The binder covers a mostly helical surface of the regulatory protein TetR from Halanaerobiales. This surface runs from a nonpolar patch near the N terminus, across a cluster of acidic side chains and a hydrophobic patch of proline and isoleucine, to an arginine at the far edge. The binder, an 89-residue miniprotein, meets it mainly with helices 2 and 3.

Target sequence: MIDFDSKDIKKKRMLKIFIEATRDLIEKDGIEQVTIRGVAKKAGYNSATIYNYFDNCRQLIFFASLDFLGEYSQAMPEYIAKAEDEIERFIKMWECFCKYSFENPKIYYAIFTDNIGDNPEILMEKYFNLFPEKLGTPPADLMPMLSDPDLSHRAAIASQPLINKNYLSQKTAREMDKMITYIYHGMLTLMVNQRIEYSSTQALEIITAQIKSIVENAIYCQQK

Starting binder sequence: MSKKEKVEEVRKLAKQVFKLAKKARKKSEKEGDDFALEMVAKAKRRVGFILAAANNIAKSPDDSDEVHEFLKNFIMQAKGLRAFLKLYV

In silico complex, binder last:
């Protein structure tokens, strides 16, 4: 557990400098071109200084990628506020997430899908312990979802109201959540690897229709 | 709100979150919901961090804007954990 004191404030300021330099390089040159040496040069420090704070470039890229989530976190309340029931709310949460994912597929792949050589839950916990303001201002009951790098966890948090309102049993909801997360990972991976030709808009339309179908089928089967 | 008042708000919320976590754990154990047990444990761990951080802040004379922003976010997170755990009781 990080002790909160003057050392944590200094650590936060140094991490912020390196994260910002990394974001600038991602926007200029793309995520795949980021190196520790390039970040150090951009930030005005040597590489040894960066290694005092980050174990490797993947960790640095992961932290910088988390900074991009702010747009999604800020947009999500408006998406779900328009929902008339818990079913629509669940679908809109996924629609919003997919919209932001498919507009920046390599960034979302780095957060949720890529093998980063470390435990992403531990890394995300460390990030938000130092940068709690980066969670934005989501609905209170969804706050734990926004700090969880595991999509199956996030889906289950989002679907819990469907269980509580008796639209789905626990078993059916967990199966539905898995199916949706696997389809999302699959679509994202194909986009990142350029194995499909969909625009971000086309990918969003396709996956939203698939998610709607999965949810409707799960509810129909539960009622039978 | 003063620094002292924000720390006390965190403490009050943490007590509520721990009480809800105990209830949610019991229900999730009864239902055999291993995923819910994991999520409840994660929420409990998170509020434990928030409470410890707030207590350390209380021991420091630091009253900077940065400290107040940390406490504001801790209050928001603790309220979120409370709302989240209510889904599992």
């Amino acid at each position: 557990m990080i002790d909160f004191d003057s050392k944590d404030i200094k650590k936060k300021r140094m991490l912020k400098i390196f994260i910002e330099a990394t974001r600038d390089l991602i926007e200029k040159d793309g995520i795949e071109q980021v190196t520790i040496r390039g970040v150090a040069k951009k930030a005005g420090y040597n590489s040894a200084t960066i290694y005092n704070y980050f174990d490797n470039c993947r960790q640095l890229i992961f932290f910088a990628s988390l900074d991009f989530l702010g747009e999604y976190s800020q947009a999500m309340p408006e998406y779900i506020a328009k929902a008339e029931d818990e079913i629509e709310r669940f679908i809109k949460m996924w629609e919003c997430f997919c919209k932001y994912s498919f507009e920046n597929p390599k960034i979302y792949y780095a957060i949720f899908t890529d093998n980063i050589g470390d435990n992403p839950e531990i890394l995300m916990e460390k990030y938000f312990n130092l940068f709690p303001e980066k969670l934005g201002t989501p609905p209170a009951d969804l706050m734990p979802m926004l700090s969880d790098p595991d999509l199956s966890h996030r889906a289950a948090i989002a679907s819990q109201p469907l269980i509580n309102k008796n639209y789905l049993s626990q078993k059916t909801a967990r199966e539905m959540d898995k199916m949706i997360t696997y389809i999302y990972h699959g679509m994202l991976t194909l986009m990142v690897n350029q194995r499909i030709e969909y625009s971000s808009t086309q990918a969003l339309e396709i996956i939203t229709a698939q998610i709607k179908s999965i949810v409707e089928n799960a509810i129909y089967c539960q009622q039978k | 709100m003063s620094k002292k008042e924000k720390v006390e708000e965190v403490r009050k919320l943490a007590k509520q979150v721990f009480k809800l976590a105990k209830k949610a754990r019991k229900k999730s154990e009864k239902e055999g919901d291993d995923f819910a047990l994991e999520m409840v444990a994660k929420a409990k761990r998170r509020v434990g961090f928030i409470l410890a951080a707030a207590n350390n802040i209380a021991k420091s004379p630091d009253d900077s804007d940065e400290v107040h922003e940390f406490l504001k976010n801790f209050i928001m997170q603790a309220k979120g954990l409370r709302a989240f755990l209510k889904l599992y009781v």

All structures and binding effects here, however plausible, are computed rather than measured. Each candidate is made from and compared with the parent sequence, meaning the best design so far.

Ile57Trp + Phe70Arg + Phe84Arg is predicted to bind far worse than the starting design. In the parent, Ile57 and Phe70 lie against target Phe4, and Phe84 against target Pro144 and Ile157. The candidate cannot be placed reliably on the target. Putting charges on nonpolar patches is a plausible cause, though the bulky tryptophan may contribute.

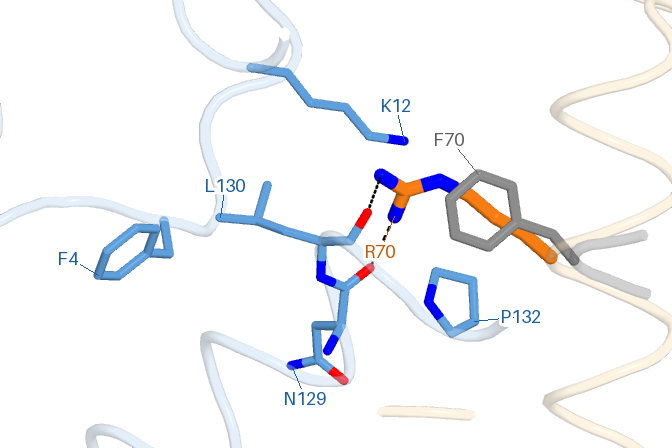
Phe70Arg near target Phe4, Asn129 and Pro132, with the old side chain gray, the new one orange and target residues blue. Only one of the repeated predictions is pictured each time, with dashes for its possible hydrogen bonds; some don't hold up in repeat predictions, and the text doesn't count them.

Lys42Arg leaves predicted binding about the same. Either side chain forms salt bridges from helix 2 to target Glu121 and Asp148, and arginine's added hydrogen bond to target His153 brings no clear benefit. Lysine stays.

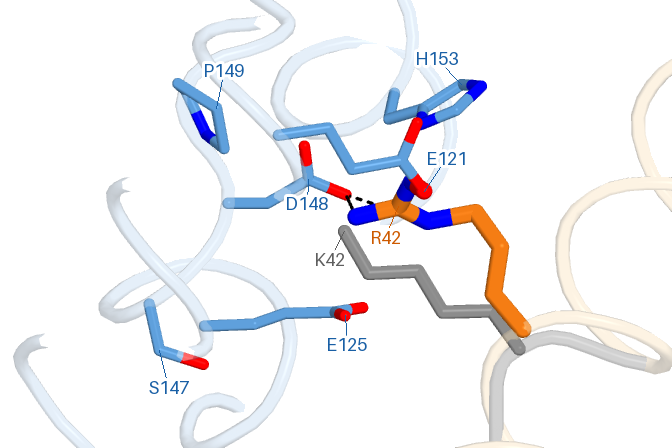
Lys42Arg with target Glu121, Asp148 and His153.

Phe35Met + Phe49Arg is a far better predicted binder and becomes the parent sequence. Met35 keeps the ring's contacts with target His153, Ala156 and Arg174 and adds Ser152. Further along helix 2, Phe49 lies against target Met1, Ile2 and Asn129, whereas Arg49 meets Phe4 and Ile122 and forms salt bridges with Glu121 and Glu125. Matching the acidic cluster is an attractive explanation, but neither substitution is tested alone.

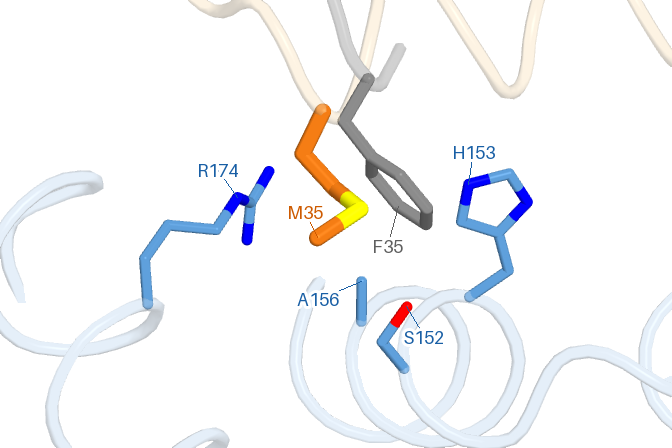
Phe35Met with target Ser152, His153, Ala156 and Arg174.

With Lys42Thr + Phe70Val + Leu81Lys, predicted binding is far worse. Thr42 loses the salt bridge to target Asp148 and the hydrogen bond to His153. The smaller Val70 gives up target Phe4, Ile9 and Asn129, and Lys81 leaves target Pro144. Charge pairing and nonpolar contact suffer together, so the blame cannot be divided.

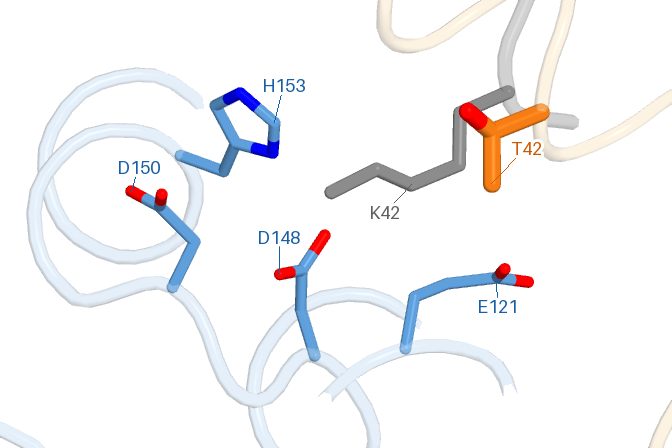
Lys42Thr beside target Glu121, Asp148 and His153.

Ile57Val + Phe84Leu + Leu87Gln is predicted to bind better, and all three substitutions carry forward. Position 57 has no stable target contact before or after, and Leu84 covers target Pro144 and Ile157 as phenylalanine does. Near the end of helix 3, Gln87 adds a hydrogen bond to target Asp141 and contact with Gln160. An amide may suit this polar rim, although the gain could equally come from the other substitutions.

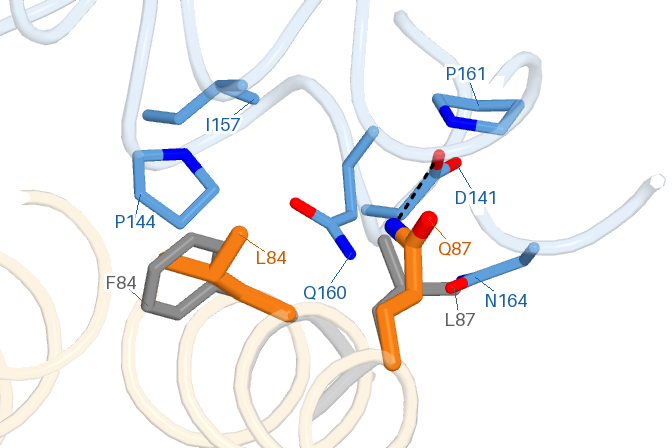
Leu87Gln and Phe84Leu with target Asp141, Pro144, Ile157 and Gln160.

Met35Ile + Gln87Asn makes little difference to predicted binding and is not kept. Ile35 retains only target Arg174, while binder Met39 picks up target Ala156, perhaps compensating. The shorter Asn87 loses target Gln160 but preserves the hydrogen bonds to Asp141 and Asn164.

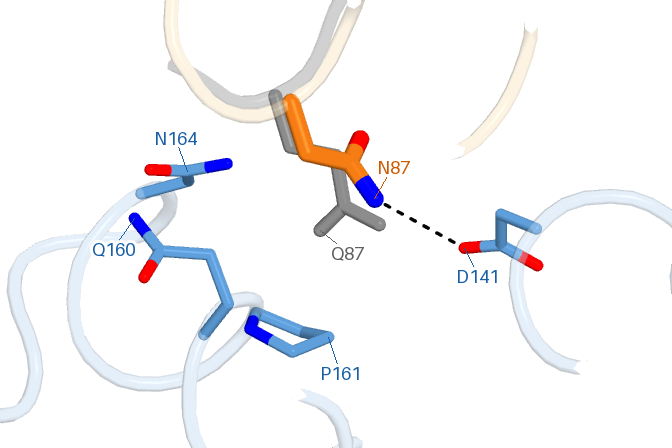
Gln87Asn near target Asp141, Gln160 and Asn164.

Asp33Asn + Leu84Ile is a poorer predicted binder. In the loop before helix 2, neutral Asn33 still hydrogen-bonds to target Gln170 but loses aspartate's salt bridge to Arg174. Ile84 keeps leucine's partners, although nearby binder Ala83 loses target Ala140, and Gln87 its hydrogen bond to target Asp141. The missing charge is a likely cause, but isoleucine's different branching may also matter.

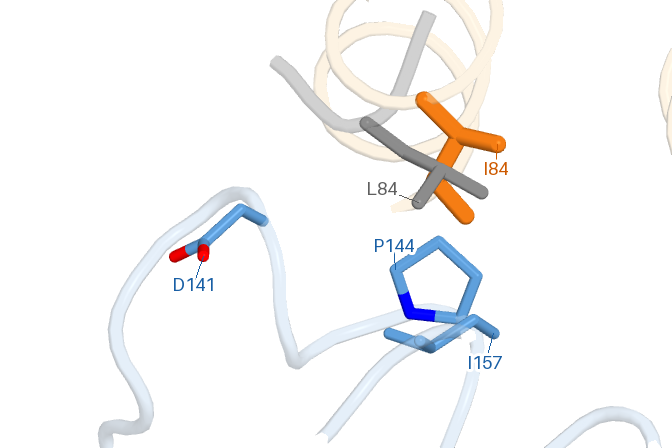
Leu84Ile with target Asp141, Pro144 and Ile157.

Met35Gly + Lys44Tyr + Leu84Ile is predicted to bind far worse, and no dependable model of the complex emerges. Glycine removes the side chain that lies against target Ser152, His153, Ala156 and Arg174, and it may destabilize helix 2. Binder Lys44 has no lasting target contact to lose, but neither Tyr44 nor Ile84 can be excluded as a cause.

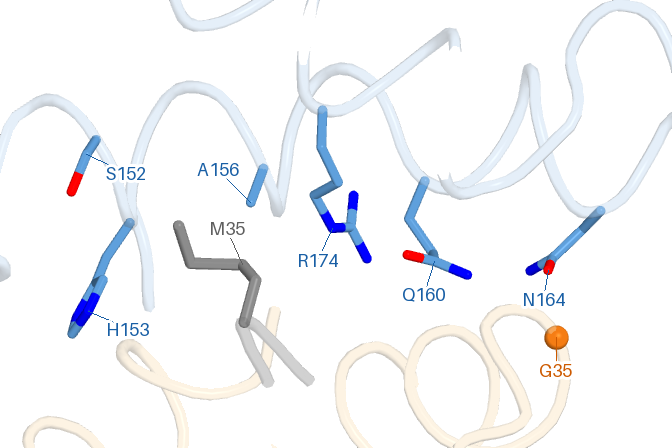
Met35Gly, laid onto the parent's pose, with target His153, Ala156 and Arg174.

Arg45Val is predicted to bind about as well as the parent sequence, which stays. Binder positions 45 and 49 both lose their salt bridges to target Glu121, while binder Lys42 gains one. The basic residues of helix 2 seem able to cover for one another.

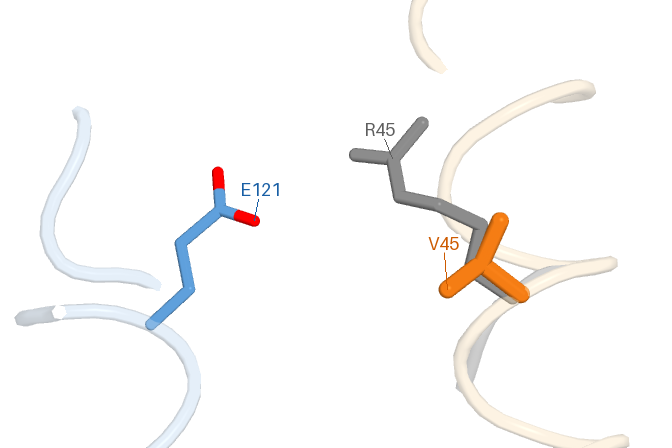
Arg45Val beside target Glu121.

Predicted binding is essentially unchanged by Asp62Gln. This loop position only grazes target Ser6 with either side chain, so its charge probably matters little.

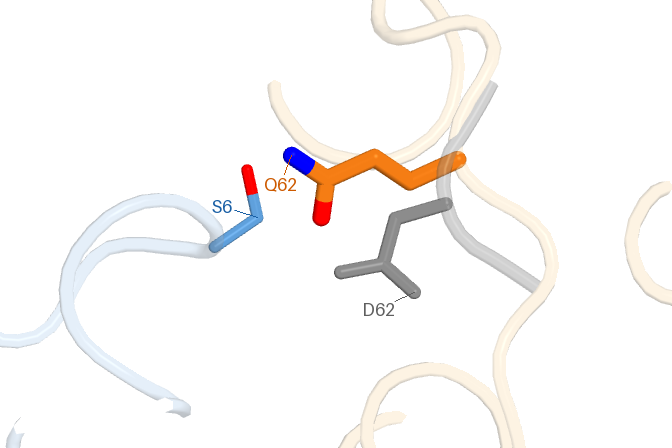
Asp62Gln beside target Ser6.

Met39Ile gives a better predicted binder and joins the parent sequence. Both side chains reach from helix 2 to target His153 and Ile157, and binder Gln87 actually loses its hydrogen bond to target Asp141 and its contact with Gln160. The contacts do not explain the gain, though the less flexible isoleucine might be easier to hold in place.

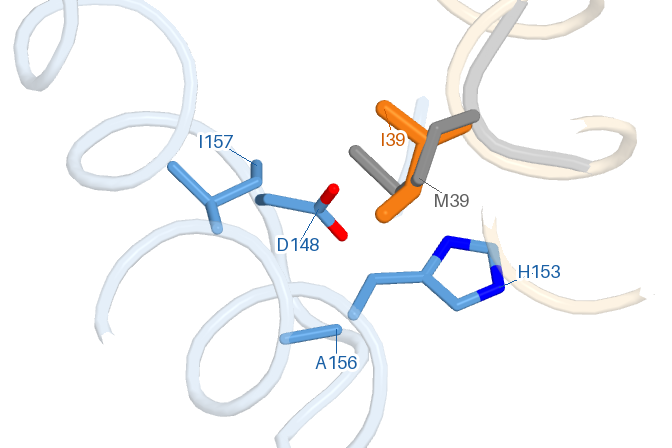
Met39Ile with target His153, Ala156 and Ile157.

Asp33Ala + Arg45Glu + Ala53Ile is a far poorer predicted binder, with no trustworthy placement on the target. Ala33 cannot form the salt bridge to target Arg174, Glu45 puts a negative charge where arginine pairs with target Glu121, and Ile53 adds bulk beside target Phe4. Lost attraction and new repulsion could both contribute.

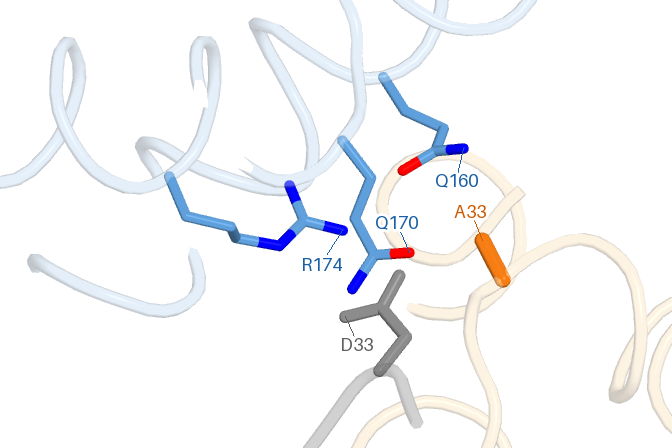
Asp33Ala, laid onto the parent's pose, with target Gln170 and Arg174.

For Asn73Tyr, predicted binding stays level. The ring on helix 3 keeps contact with target Pro132 and spreads over Phe128, Asn129 and Leu135, but asparagine's hydrogen bond to Asn129 disappears, and binder Phe70 loses target Ile9. Gains and losses may cancel, and Asn73 remains.

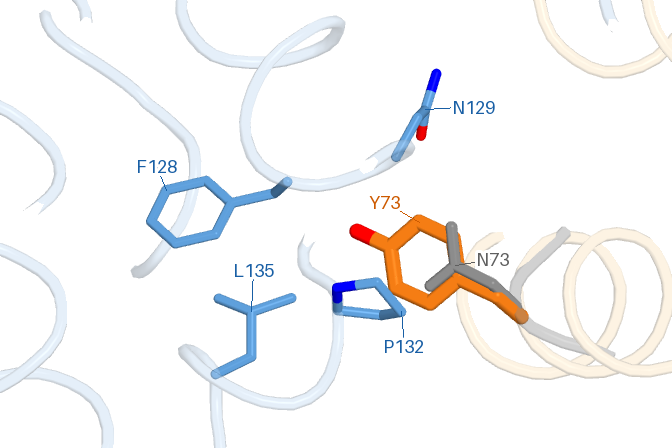
Asn73Tyr with target Phe128, Asn129, Pro132 and Leu135.

Ala53Ile + Gln87Lys is predicted to bind much like the parent sequence. Ile53 keeps target Phe4 and adds Asp5. Lys87 rests against target Asp141 and, of glutamine's hydrogen bonds to Asn164, retains only the backbone one. Neither is kept, but the tolerance of Ile53 here suggests that the charge changes drive the loss in Asp33Ala + Arg45Glu + Ala53Ile.

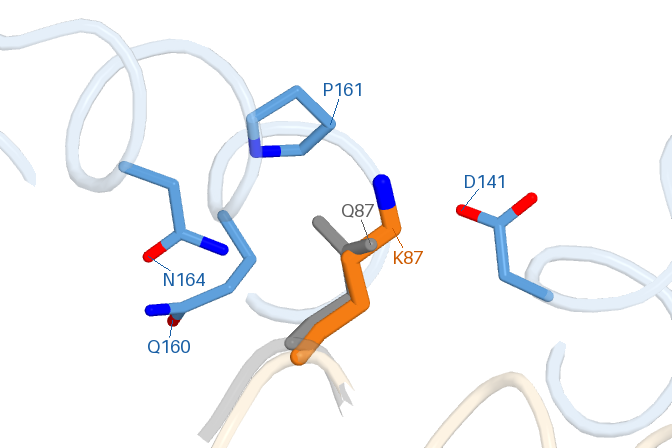
Gln87Lys near target Asp141, Gln160 and Asn164.

Glu31Thr + Val57Tyr + Phe74Thr produces no clear change in predicted binding. Two previously marginal positions engage: Thr31 on helix 1 hydrogen-bonds to target Gln170, and Tyr57 meets target Ile9 and hydrogen-bonds to the backbone of Asp5 and Ser6. Thr74, however, gives up the ring's contact with target Phe4, which may offset these additions.

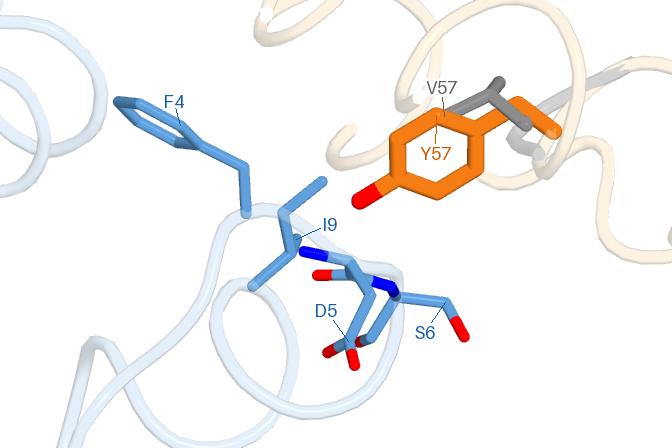
Val57Tyr with target Phe4, Asp5, Ser6 and Ile9.

Arg46Lys + Glu66Arg + Glu69Ser is a comparable predicted binder to the parent. Lys46 loses arginine's salt bridge to target Glu125 and its hydrogen bond to the backbone of Pro144. Position 66 touches target Ile9 with either charge, and Ser69 loses only a glancing contact with target Lys12. The contacts leave unclear why the losses at position 46 are tolerated.

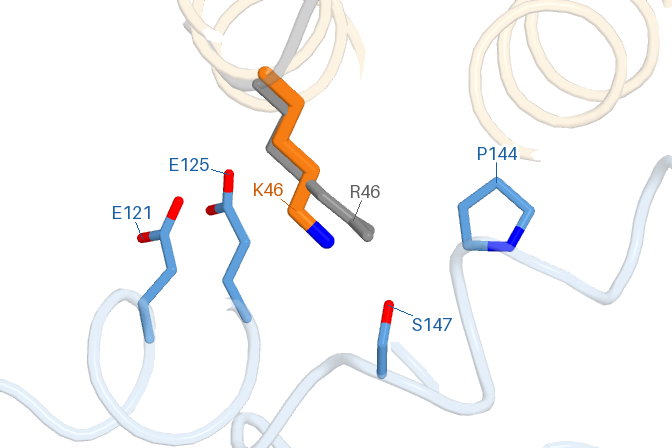
Arg46Lys among target Glu121, Glu125, Pro144 and Ser147.

Phe74Glu + Gln87Leu is predicted to bind neither clearly better nor worse. Glu74 leaves target Phe4, while Leu87 lies against target Asp141 and Gln160 and keeps the backbone hydrogen bond to Asn164. Taken with the Thr74 candidate, this suggests that the ring at position 74 is dispensable.

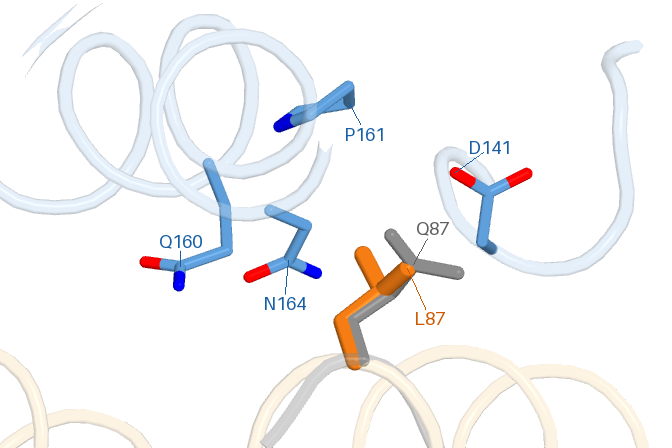
Gln87Leu near target Asp141, Gln160 and Asn164.

The best design overall is the Met39Ile candidate, which differs from the start by Phe35Met + Met39Ile + Phe49Arg + Ile57Val + Phe84Leu + Leu87Gln. It is predicted to bind far better than the start, and its interface is modelled with confidence.

Final binder sequence: MSKKEKVEEVRKLAKQVFKLAKKARKKSEKEGDDMALEIVAKAKRRVGRILAAANNVAKSPDDSDEVHEFLKNFIMQAKGLRALLKQYV

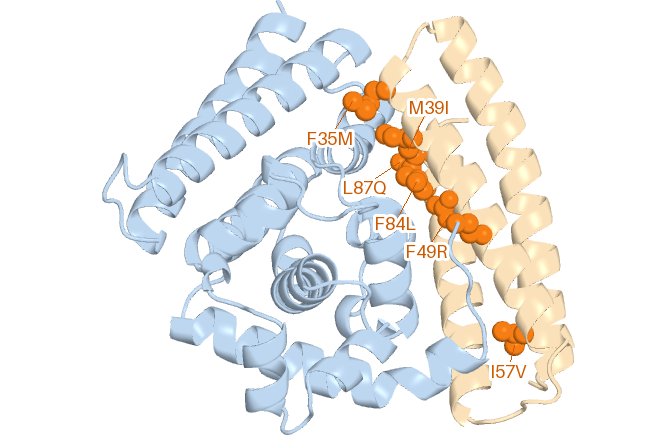
The whole final complex, with the target pale blue, the binder pale orange and side chains that differ from the start as orange spheres.

Against this target, the predictions favor a basic face on helix 2, with Lys or Arg at binder positions 42 and 46 and Arg at 49, opposite target Glu121, Glu125 and Asp148. Arg45 joins this face but can give way to valine. At the far edge they favor the opposite charge, with binder Asp33 paired to target Arg174.

Nonpolar side chains carry much of the remaining modelled interface: Met35 and Ile39 around target His153, Leu81 and Leu84 over target Pro144, and Phe70 against target Phe4. Only the advantage of Ile39 is isolated by a single substitution, so the other preferences are inferred from combinations. Binder positions 62, 73, 74 and 87 tolerate the alternatives tried, and extra contacts at the rim do not reliably improve predicted binding. The predictions disfavor combinations that put charges at positions 70, 81 or 84, shrink Phe70, neutralize Asp33 or Lys42, place an acid at 45, or cut position 35 back to glycine.